Nanobody variants against a Ktedonobacterales SH3 domain-containing protein

The surface this nanobody covers is a patch of strands and adjoining loops on an SH3 domain-containing protein from Ktedonobacterales. The strands carry several nonpolar residues, while the loops are mostly polar or charged. The structures and outcomes described here all come from computation, and no binding has been measured.

The target sequence, possibly one domain of the protein, is: MNRPQADPRRTCHVTKDYQASSPDPISVEAYESFAVSEKRSAWEDNPAWIWVWCTDQRGKSGWMPKNIIHMDADTKVGMTSSAYNAIELTVTVGQKLTIEHEESGWYWCYDQLGNHGWVPISHVLILS

The starting nanobody is: QWQLVESGGGLVQAGGSLRLSCTASGFTISSANMGWYRQTAGNEREWVAWILGSGLKIYADSVKGRFTISRDNAKNTVYLQMNSLKPEDTAVYYCAALRIIRSEPSLEIYWGQGTPVTVSS

Predicted complex (target, then binder):
């Protein structure tokens, strides 16, 4: 059985169940503005993994990684240079996922049905 | 060239109302992020309100329930309705527009010239 030669993306298995917390959270396009609140959270108490509570122009809210937010001084409005969706995946132990990228303690993944969402890094084990 | 021209400031008694206007030229406000800041002598400008391109409105806690931001796209004008005014609302009020600079990338504020508001006790 040959490995796919042209696929650089990593795969993983779920090692701990995770239930997605919000079905329709903040979702923004590149350079689309959104409201930035004062609410902050450090994922797993890691000061490098800061998330900021934000609200998009549809009025939907969610956590965004501080690292991707561009904001001039304390304007209360930010934007990102790439699209961002705060949707999470509901996953169960043993499930296989493909990792697209990593941010502040989470992986942006897709499942075998093609659904995309965030999964905590601590809930998966890299296979290759 | 972008211009923002504020008007409607003045002297008002505590408990009174004022409506500030900001007319834009050089760009269309219909999908722009427009807002108001205020500044007292010796202090940094303080954010008051934003109206985002979609119409989503956000306010500083100190003005919620008393101030309303709105816009009239046909007149290319943003308004700040200020009710139940207090002496603490005394400031120069600045219209603001957000500019997106994709190449950096960054956001920056383009400022109006300001309109003074004095609320006497």
């Amino acid at each position: 059985m040959n490995r796919p030669q042209a696929d650089p993306r990593r795969t993983c298995h779920v090692t701990k169940d995770y239930q997605a917390s919000s079905p329709d959270p903040i979702s923004v396009e590149a350079y689309e503005s959104f409201a930035v609140s004062e609410k902050r959270s450090a994922w797993e108490d890691n000061p490098a993994w800061i998330w900021v509570w934000c609200t998009d122009q549809r009025g939907k809210s969610g956590w965004m990684p501080k690292n991707i937010i561009h904001m001039d001084a304390d304007t209360k409005v930010g934007m990102t240079s790439s699209a961002y969706n705060a949707i999470e995946l509901t996953v169960t132990v043993g499930q296989k996922l493909t990792i697209e990228h990593e941010e502040s303690g989470w992986y942006w993944c897709y499942d075998q049905l093609g659904n995309h969402g965030w999964v905590p890094i601590s809930h998966v084990l890299i296979l290759s | 060239q972008w211009q923002l021209v504020e008007s409607g400031g003045g002297l008002v008694q505590a408990g009174g109302s004022l409506r500030l206007s900001c007319t834009a030229s050089g760009f269309t406000i219909s999908s722009a992020n427009m807002g108001w800041y205020r500044q007292t002598a010796g202090n940094e400008r303080e954010w008051v309100a934003w109206i985002l391109g979609s119409g989503l409105k956000i306010y500083a806690d100190s003005v919620k329930g008393r101030f309303t931001i709105s816009r009239d796209n046909a007149k290319n004008t943003v308004y700040l309705q200020m009710n139940s005014l207090k002496p603490e609302d005394t400031a120069v009020y600045y219209c603001a527009a957000l500019r997106i600079i994709r190449s950096e990338p960054s956001l920056e504020i383009y400022w109006g010239q300001g309109t003074p508001v004095t609320v006497s006790s």

Numbering runs sequentially along each chain, and residues belong to the binder unless marked as the target's. At the start, CDR2 lies against target Ala35, Gln57, Thr75 and Val77, while CDR3 spreads over target Tyr31, His70 and much of the stretch from Thr75 to Met79. Each mutant is made from the running best, initially the starting design, and compared with it.

What do p.Leu98Lys and p.Ser106Tyr do in CDR3?

Result: The pair is predicted to impair binding severely. Leu98 rests against target Val77, and Ser106 only grazes target Met79. The mutant cannot be placed reliably. A charge beside valine may be costly, but the edits cannot be separated.

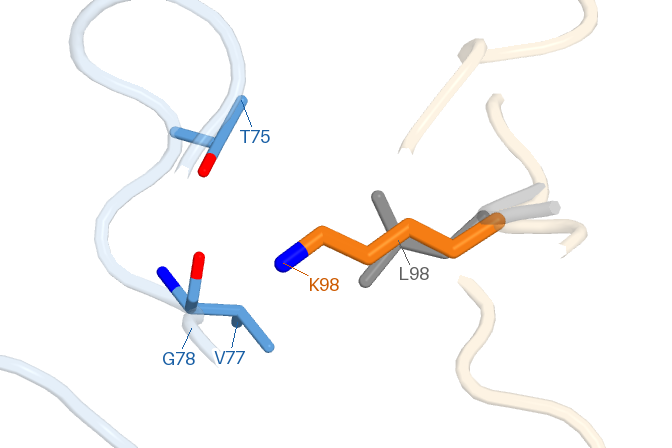
The p.Leu98Lys edit is overlaid on the earlier pose, with the old side chain gray, the new one orange and target Thr75, Val77 and Gly78 blue. Here and below, any dashes link polar atoms that lie close in one sampled model; the text follows the consensus of the predictions, so the two can differ.

How does p.Leu56Trp fare with p.Arg102Met?

Result: Predicted binding is greatly impaired. Leu56 in CDR2 skims target Thr55, Asp56 and Gln57, while Arg102 in CDR3 leans on target Tyr31. With no dependable model of the new complex, contacts cannot show which edit is responsible.

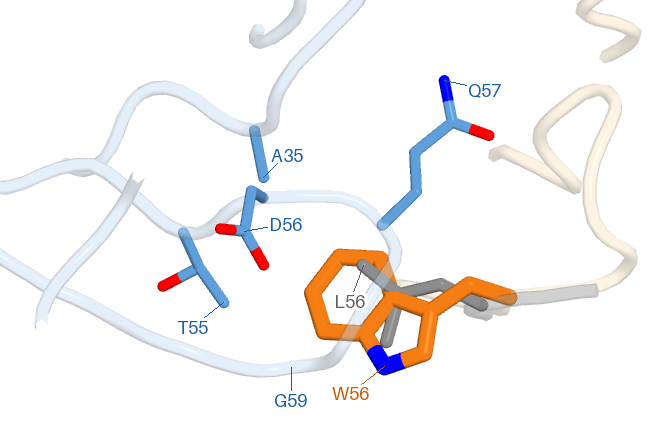
The p.Leu56Trp edit is shown with target Thr55, Asp56 and Gln57.

What happens with p.Leu52Tyr?

Result: This edit is predicted to impair binding sharply. Leu52 in CDR2 sits against target Gln57, and the mutant has no convincing pose. The longer, rigid tyrosine may not fit where leucine does.

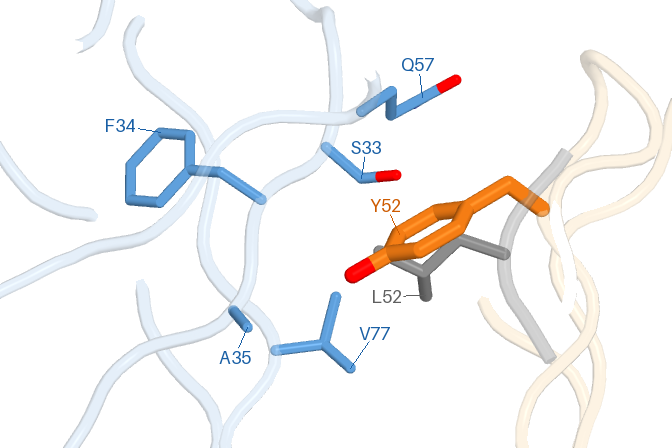
The p.Leu52Tyr edit appears with target Phe34, Gln57 and Val77.

What follows from p.Leu107Glu and p.Glu108Lys?

Result: Modelled binding is heavily impaired. In CDR3, Leu107 covers target Gly78 and Met79, and Glu108 hardly reaches target Asp72. The mutant's placement is uncertain. Putting a carboxylate against a nonpolar stretch is a plausible cause, though the neighbouring charge reversal may contribute.

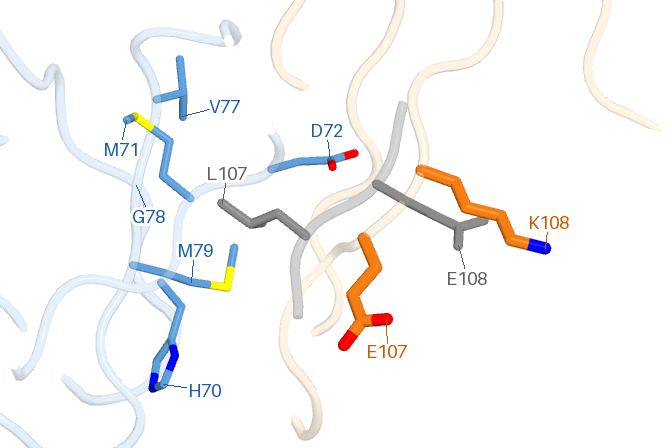
The p.Leu107Glu and p.Glu108Lys edits are drawn with target Asp72, Gly78 and Met79.

What about p.Ile100Val with p.Pro105Val?

Result: The pair is predicted to improve binding and becomes the running best. Val100 keeps isoleucine's contact with target Tyr31. Pro105 touches target Tyr31 and His70, whereas Val105 retains only the histidine. These contacts do not explain the gain, although replacing proline might let CDR3 settle differently.

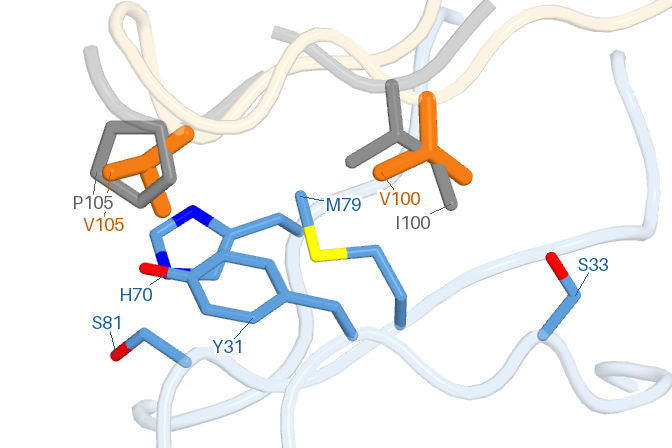
The p.Pro105Val and p.Ile100Val edits are shown with target Tyr31, His70 and Met79.

How does p.Leu98Phe compare?

Result: It greatly impairs predicted binding. Leucine meets target Val77, but phenylalanine yields no trustworthy pose. Both are hydrophobic, which suggests that size and shape matter here.

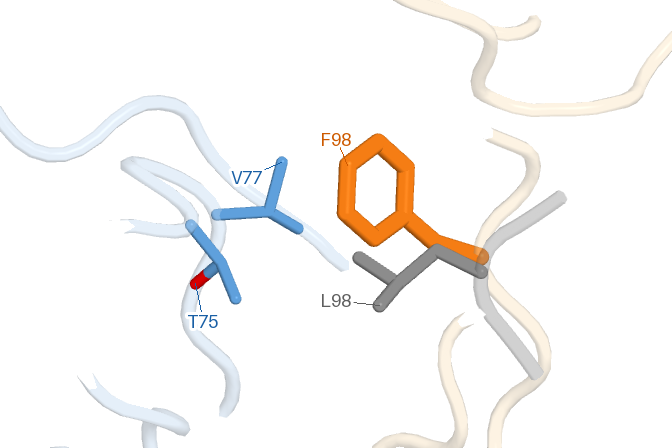
The p.Leu98Phe edit appears with target Thr75 and Val77.

What does p.Ile58Tyr do?

Result: Binding is predicted to be severely impaired. Ile58 in CDR2 lies on target Ala35, and the mutant's contacts cannot be assigned with confidence. A compact aliphatic side chain may suit that alanine better than a hydroxyl-bearing ring.

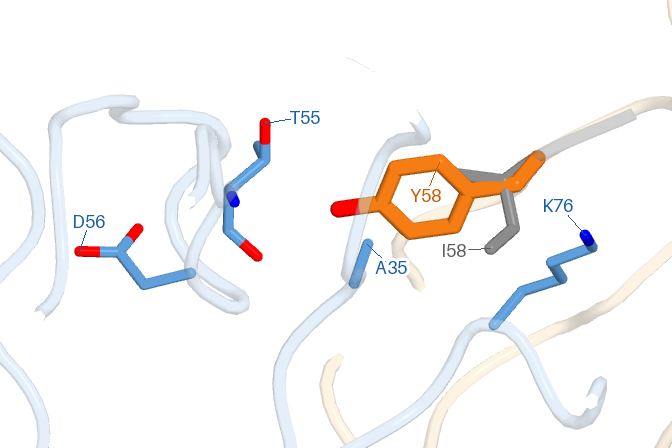
The p.Ile58Tyr edit is overlaid on the earlier pose with target Ala35, Thr55 and Lys76.

What comes of p.Trp50Leu and p.Arg102Leu?

Result: Together they are predicted to impair binding. In CDR2, Leu50 still meets target Val77 but lacks tryptophan's hydrogen bond to the target Thr75 backbone, which Tyr37 now bonds instead. Leu102 stays on target Tyr31. Elsewhere, Val100 leaves that tyrosine and Leu107 loses target Met79, so the cost may be spread across the interface.

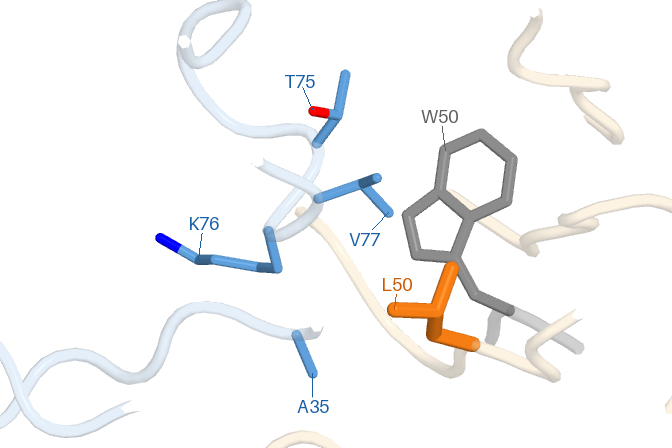
The p.Trp50Leu edit is drawn with target Thr75, Lys76 and Val77.

And p.Trp50Gln with p.Gly53Tyr?

Result: This pair also impairs predicted binding. Gln50 loses the hydrogen bond to target Thr75 and only brushes target Val77. Tyr53 rests against target Gln57, replacing glycine's backbone hydrogen bond. Leu52 and Ile58 lose target Phe34 and Ala35 respectively, suggesting a looser CDR2 fit despite new contacts elsewhere.

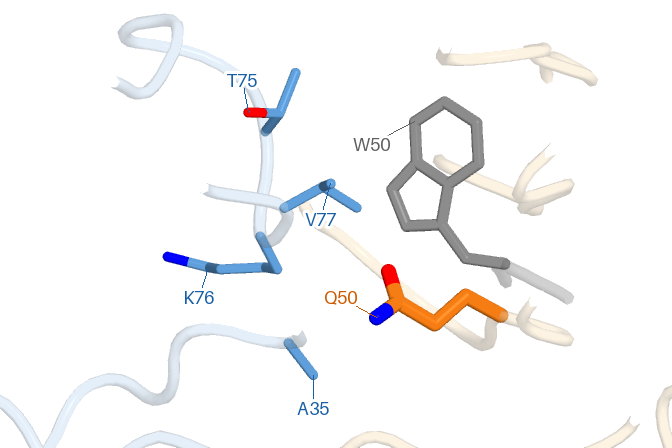
The p.Trp50Gln edit is shown with target Ala35, Thr75 and Val77.

What is the effect of p.Leu98His plus p.Arg102Trp?

Result: Computed binding is sharply impaired. The original residues touch target Val77 and Tyr31 respectively, and no reliable arrangement emerges for the mutant. This fits a preference for leucine at 98, though Trp102 could share the blame.

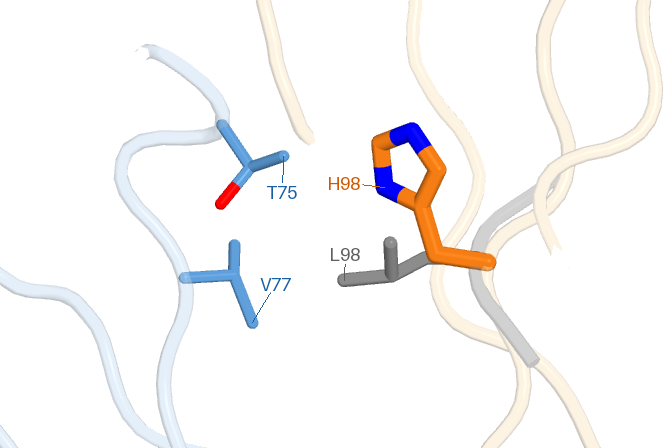
The p.Leu98His edit is overlaid on the earlier pose with target Thr75 and Val77.

How does p.Ile109Lys fare?

Result: It is predicted to improve binding and joins the running best. Lys109 in CDR3 preserves isoleucine's contact with target Thr75 and adds a salt bridge to target Asp74. Trp50 and Leu98 also gain packing against that threonine. Lysine probably suits this loop because its hydrocarbon stem can pack while its positive tip reaches the acid.

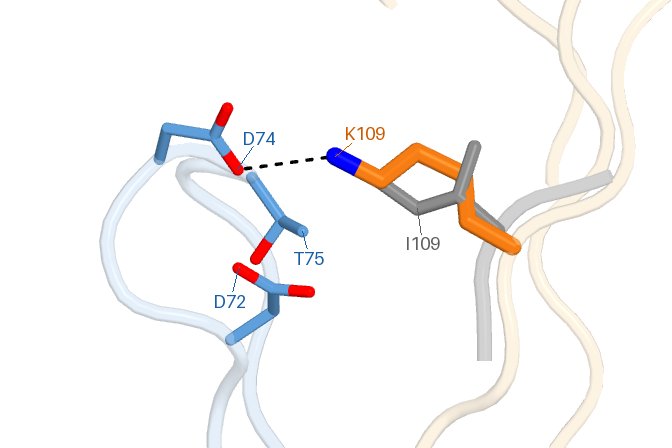
The p.Ile109Lys edit appears with target Asp72, Asp74 and Thr75.

What do p.Ser54Glu and p.Leu107Arg do together?

Result: They are predicted to impair binding. Glu54 in CDR2 keeps its packing and backbone hydrogen bond with target Gln57, but the bonds from serine's side chain and from Gly53 disappear. Arg107 bonds to the target Val77 backbone and still touches target Met79, yet gives up leucine's packing on target Met71 and Gly78. Either set of losses could matter.

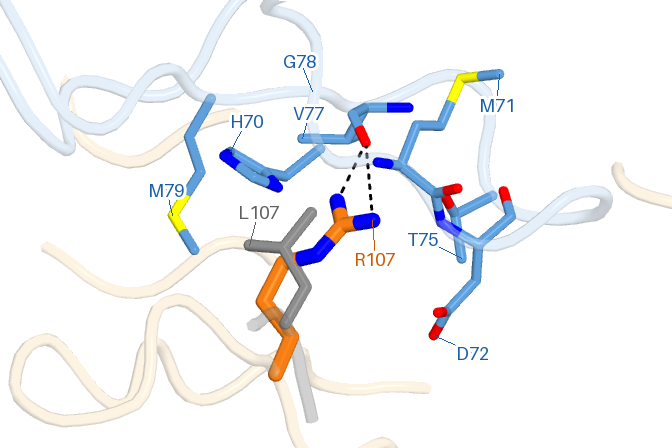
The p.Leu107Arg edit is drawn with target Met71, Val77, Gly78 and Met79.

What if p.Ser54Glu comes with p.Leu107Tyr?

Result: Predicted binding improves, and both edits enter the running best. Glu54 again lacks serine's side-chain bonds. Tyr107 loses target Met71 but lies along target Val77, Gly78 and Met79, hydrogen bonding to target Ser33 and the target Gly78 backbone. Val100 shifts from target Tyr31 to Met79, and Val105 gains target Tyr31 and Ser81. Only residue 107 differs from the previous mutant, so tyrosine is favored over arginine, probably for combining a flat face with a polar tip. Glu54's own effect is unknown.

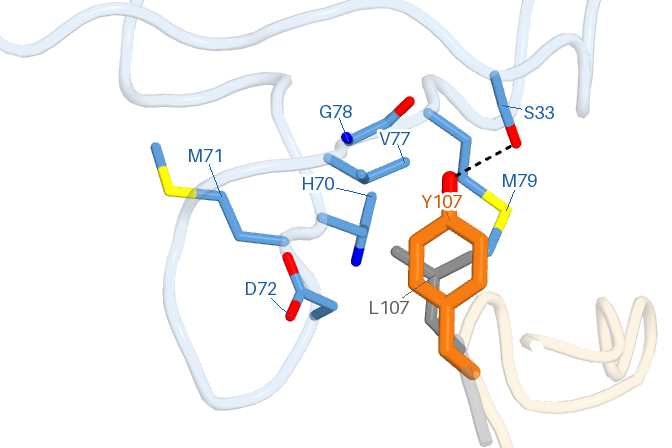
The p.Leu107Tyr edit is shown with target Ser33, Val77, Gly78 and Met79.

What happens with p.Trp50Tyr and p.Leu98Ile?

Result: The combination is expected to impair binding. Both original residues press on target Val77. Tyr50 keeps that contact, touches target Lys76 and hydrogen bonds to target Asp72, but Ile98 makes no lasting contact. The loss at 98 may outweigh those gains, though neither edit is tested alone.

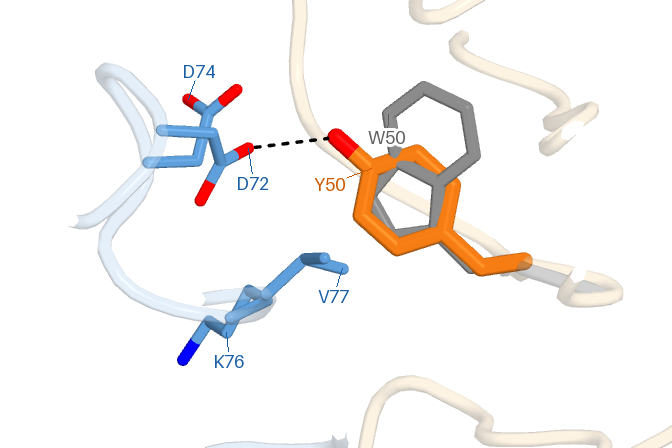
The p.Trp50Tyr edit appears with target Asp72, Lys76 and Val77.

How do p.Gly55Ala and p.Leu56Met compare?

Result: Predicted binding is essentially unchanged, so the running best stands. Met56 covers target Thr55 and Gln57 as leucine does, and Ala55 loses glycine's faint touch on that glutamine. Gly53 and Glu54 also lose their backbone bonds to it, and the contacts do not explain why this costs so little.

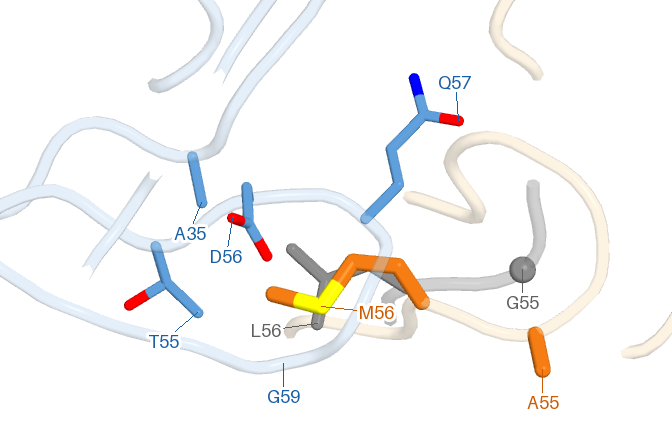
The p.Leu56Met and p.Gly55Ala edits are drawn with target Thr55 and Gln57.

What about p.Leu56Tyr with p.Arg102Lys?

Result: Modelled binding stays about level, and neither edit is kept. Tyr56 extends leucine's contacts to target Ala35 and Gly59, while Lys102 preserves the positive charge against target Tyr31. Position 56 can apparently accommodate a ring, but the wider footprint brings no clear benefit in this pair.

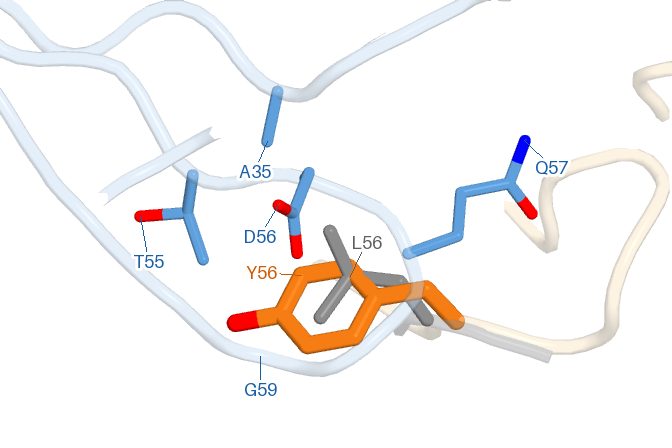
The p.Leu56Tyr edit is shown with target Ala35, Thr55, Gln57 and Gly59.

What does p.Tyr107Ile do?

Result: It is predicted to impair binding, so tyrosine stays. Ile107 still touches target Gly78 and Met79, but loses target Val77 and the hydrogen bonds to target Ser33 and Gly78. Val105 also parts from target Tyr31 and Met79. This single edit suggests that tyrosine's ring and hydrogen bonding supply something hydrophobicity alone cannot.

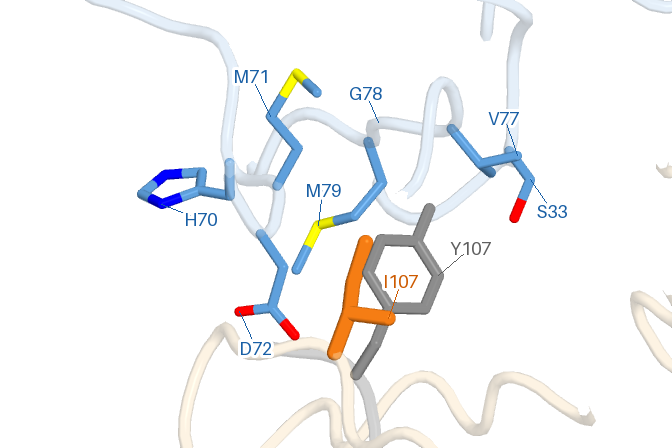
The p.Tyr107Ile edit appears with target Ser33, Val77, Gly78 and Met79.

The best design overall carries p.Ser54Glu, p.Ile100Val, p.Pro105Val, p.Leu107Tyr and p.Ile109Lys. Together they are predicted to improve binding greatly over the start, with a confidently modelled interface.

Its sequence is: QWQLVESGGGLVQAGGSLRLSCTASGFTISSANMGWYRQTAGNEREWVAWILGEGLKIYADSVKGRFTISRDNAKNTVYLQMNSLKPEDTAVYYCAALRVIRSEVSYEKYWGQGTPVTVSS

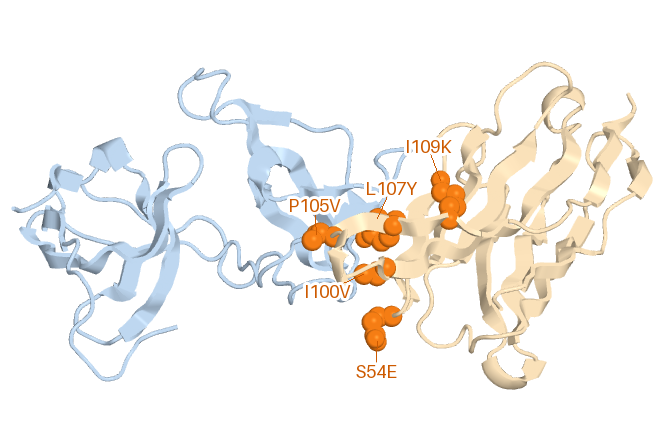
The whole final complex shows the target in pale blue, the binder in pale orange and the side chains that differ from the start as orange spheres.

The predictions favor a binder that surrounds target Val77 with closely fitted hydrophobic side chains: a broad tryptophan at 50 and leucines at 52 and 98, with Ile58 on nearby target Ala35. At 107 they favor tyrosine, which covers the target strand and hydrogen bonds to target Ser33, and at 109 a lysine that reaches target Asp74. Valines at 100 and 105, supported only as a pair, sit around target Met79. Arginine or lysine at 102 can lie against target Tyr31, and position 56 appears fairly tolerant.

The clearest things to avoid, by these predictions, are tyrosine at 52 or 58, phenylalanine at 98 and isoleucine in place of Tyr107. Paired edits also argue, less directly, against replacing Trp50 or putting a charge at 98 or 107.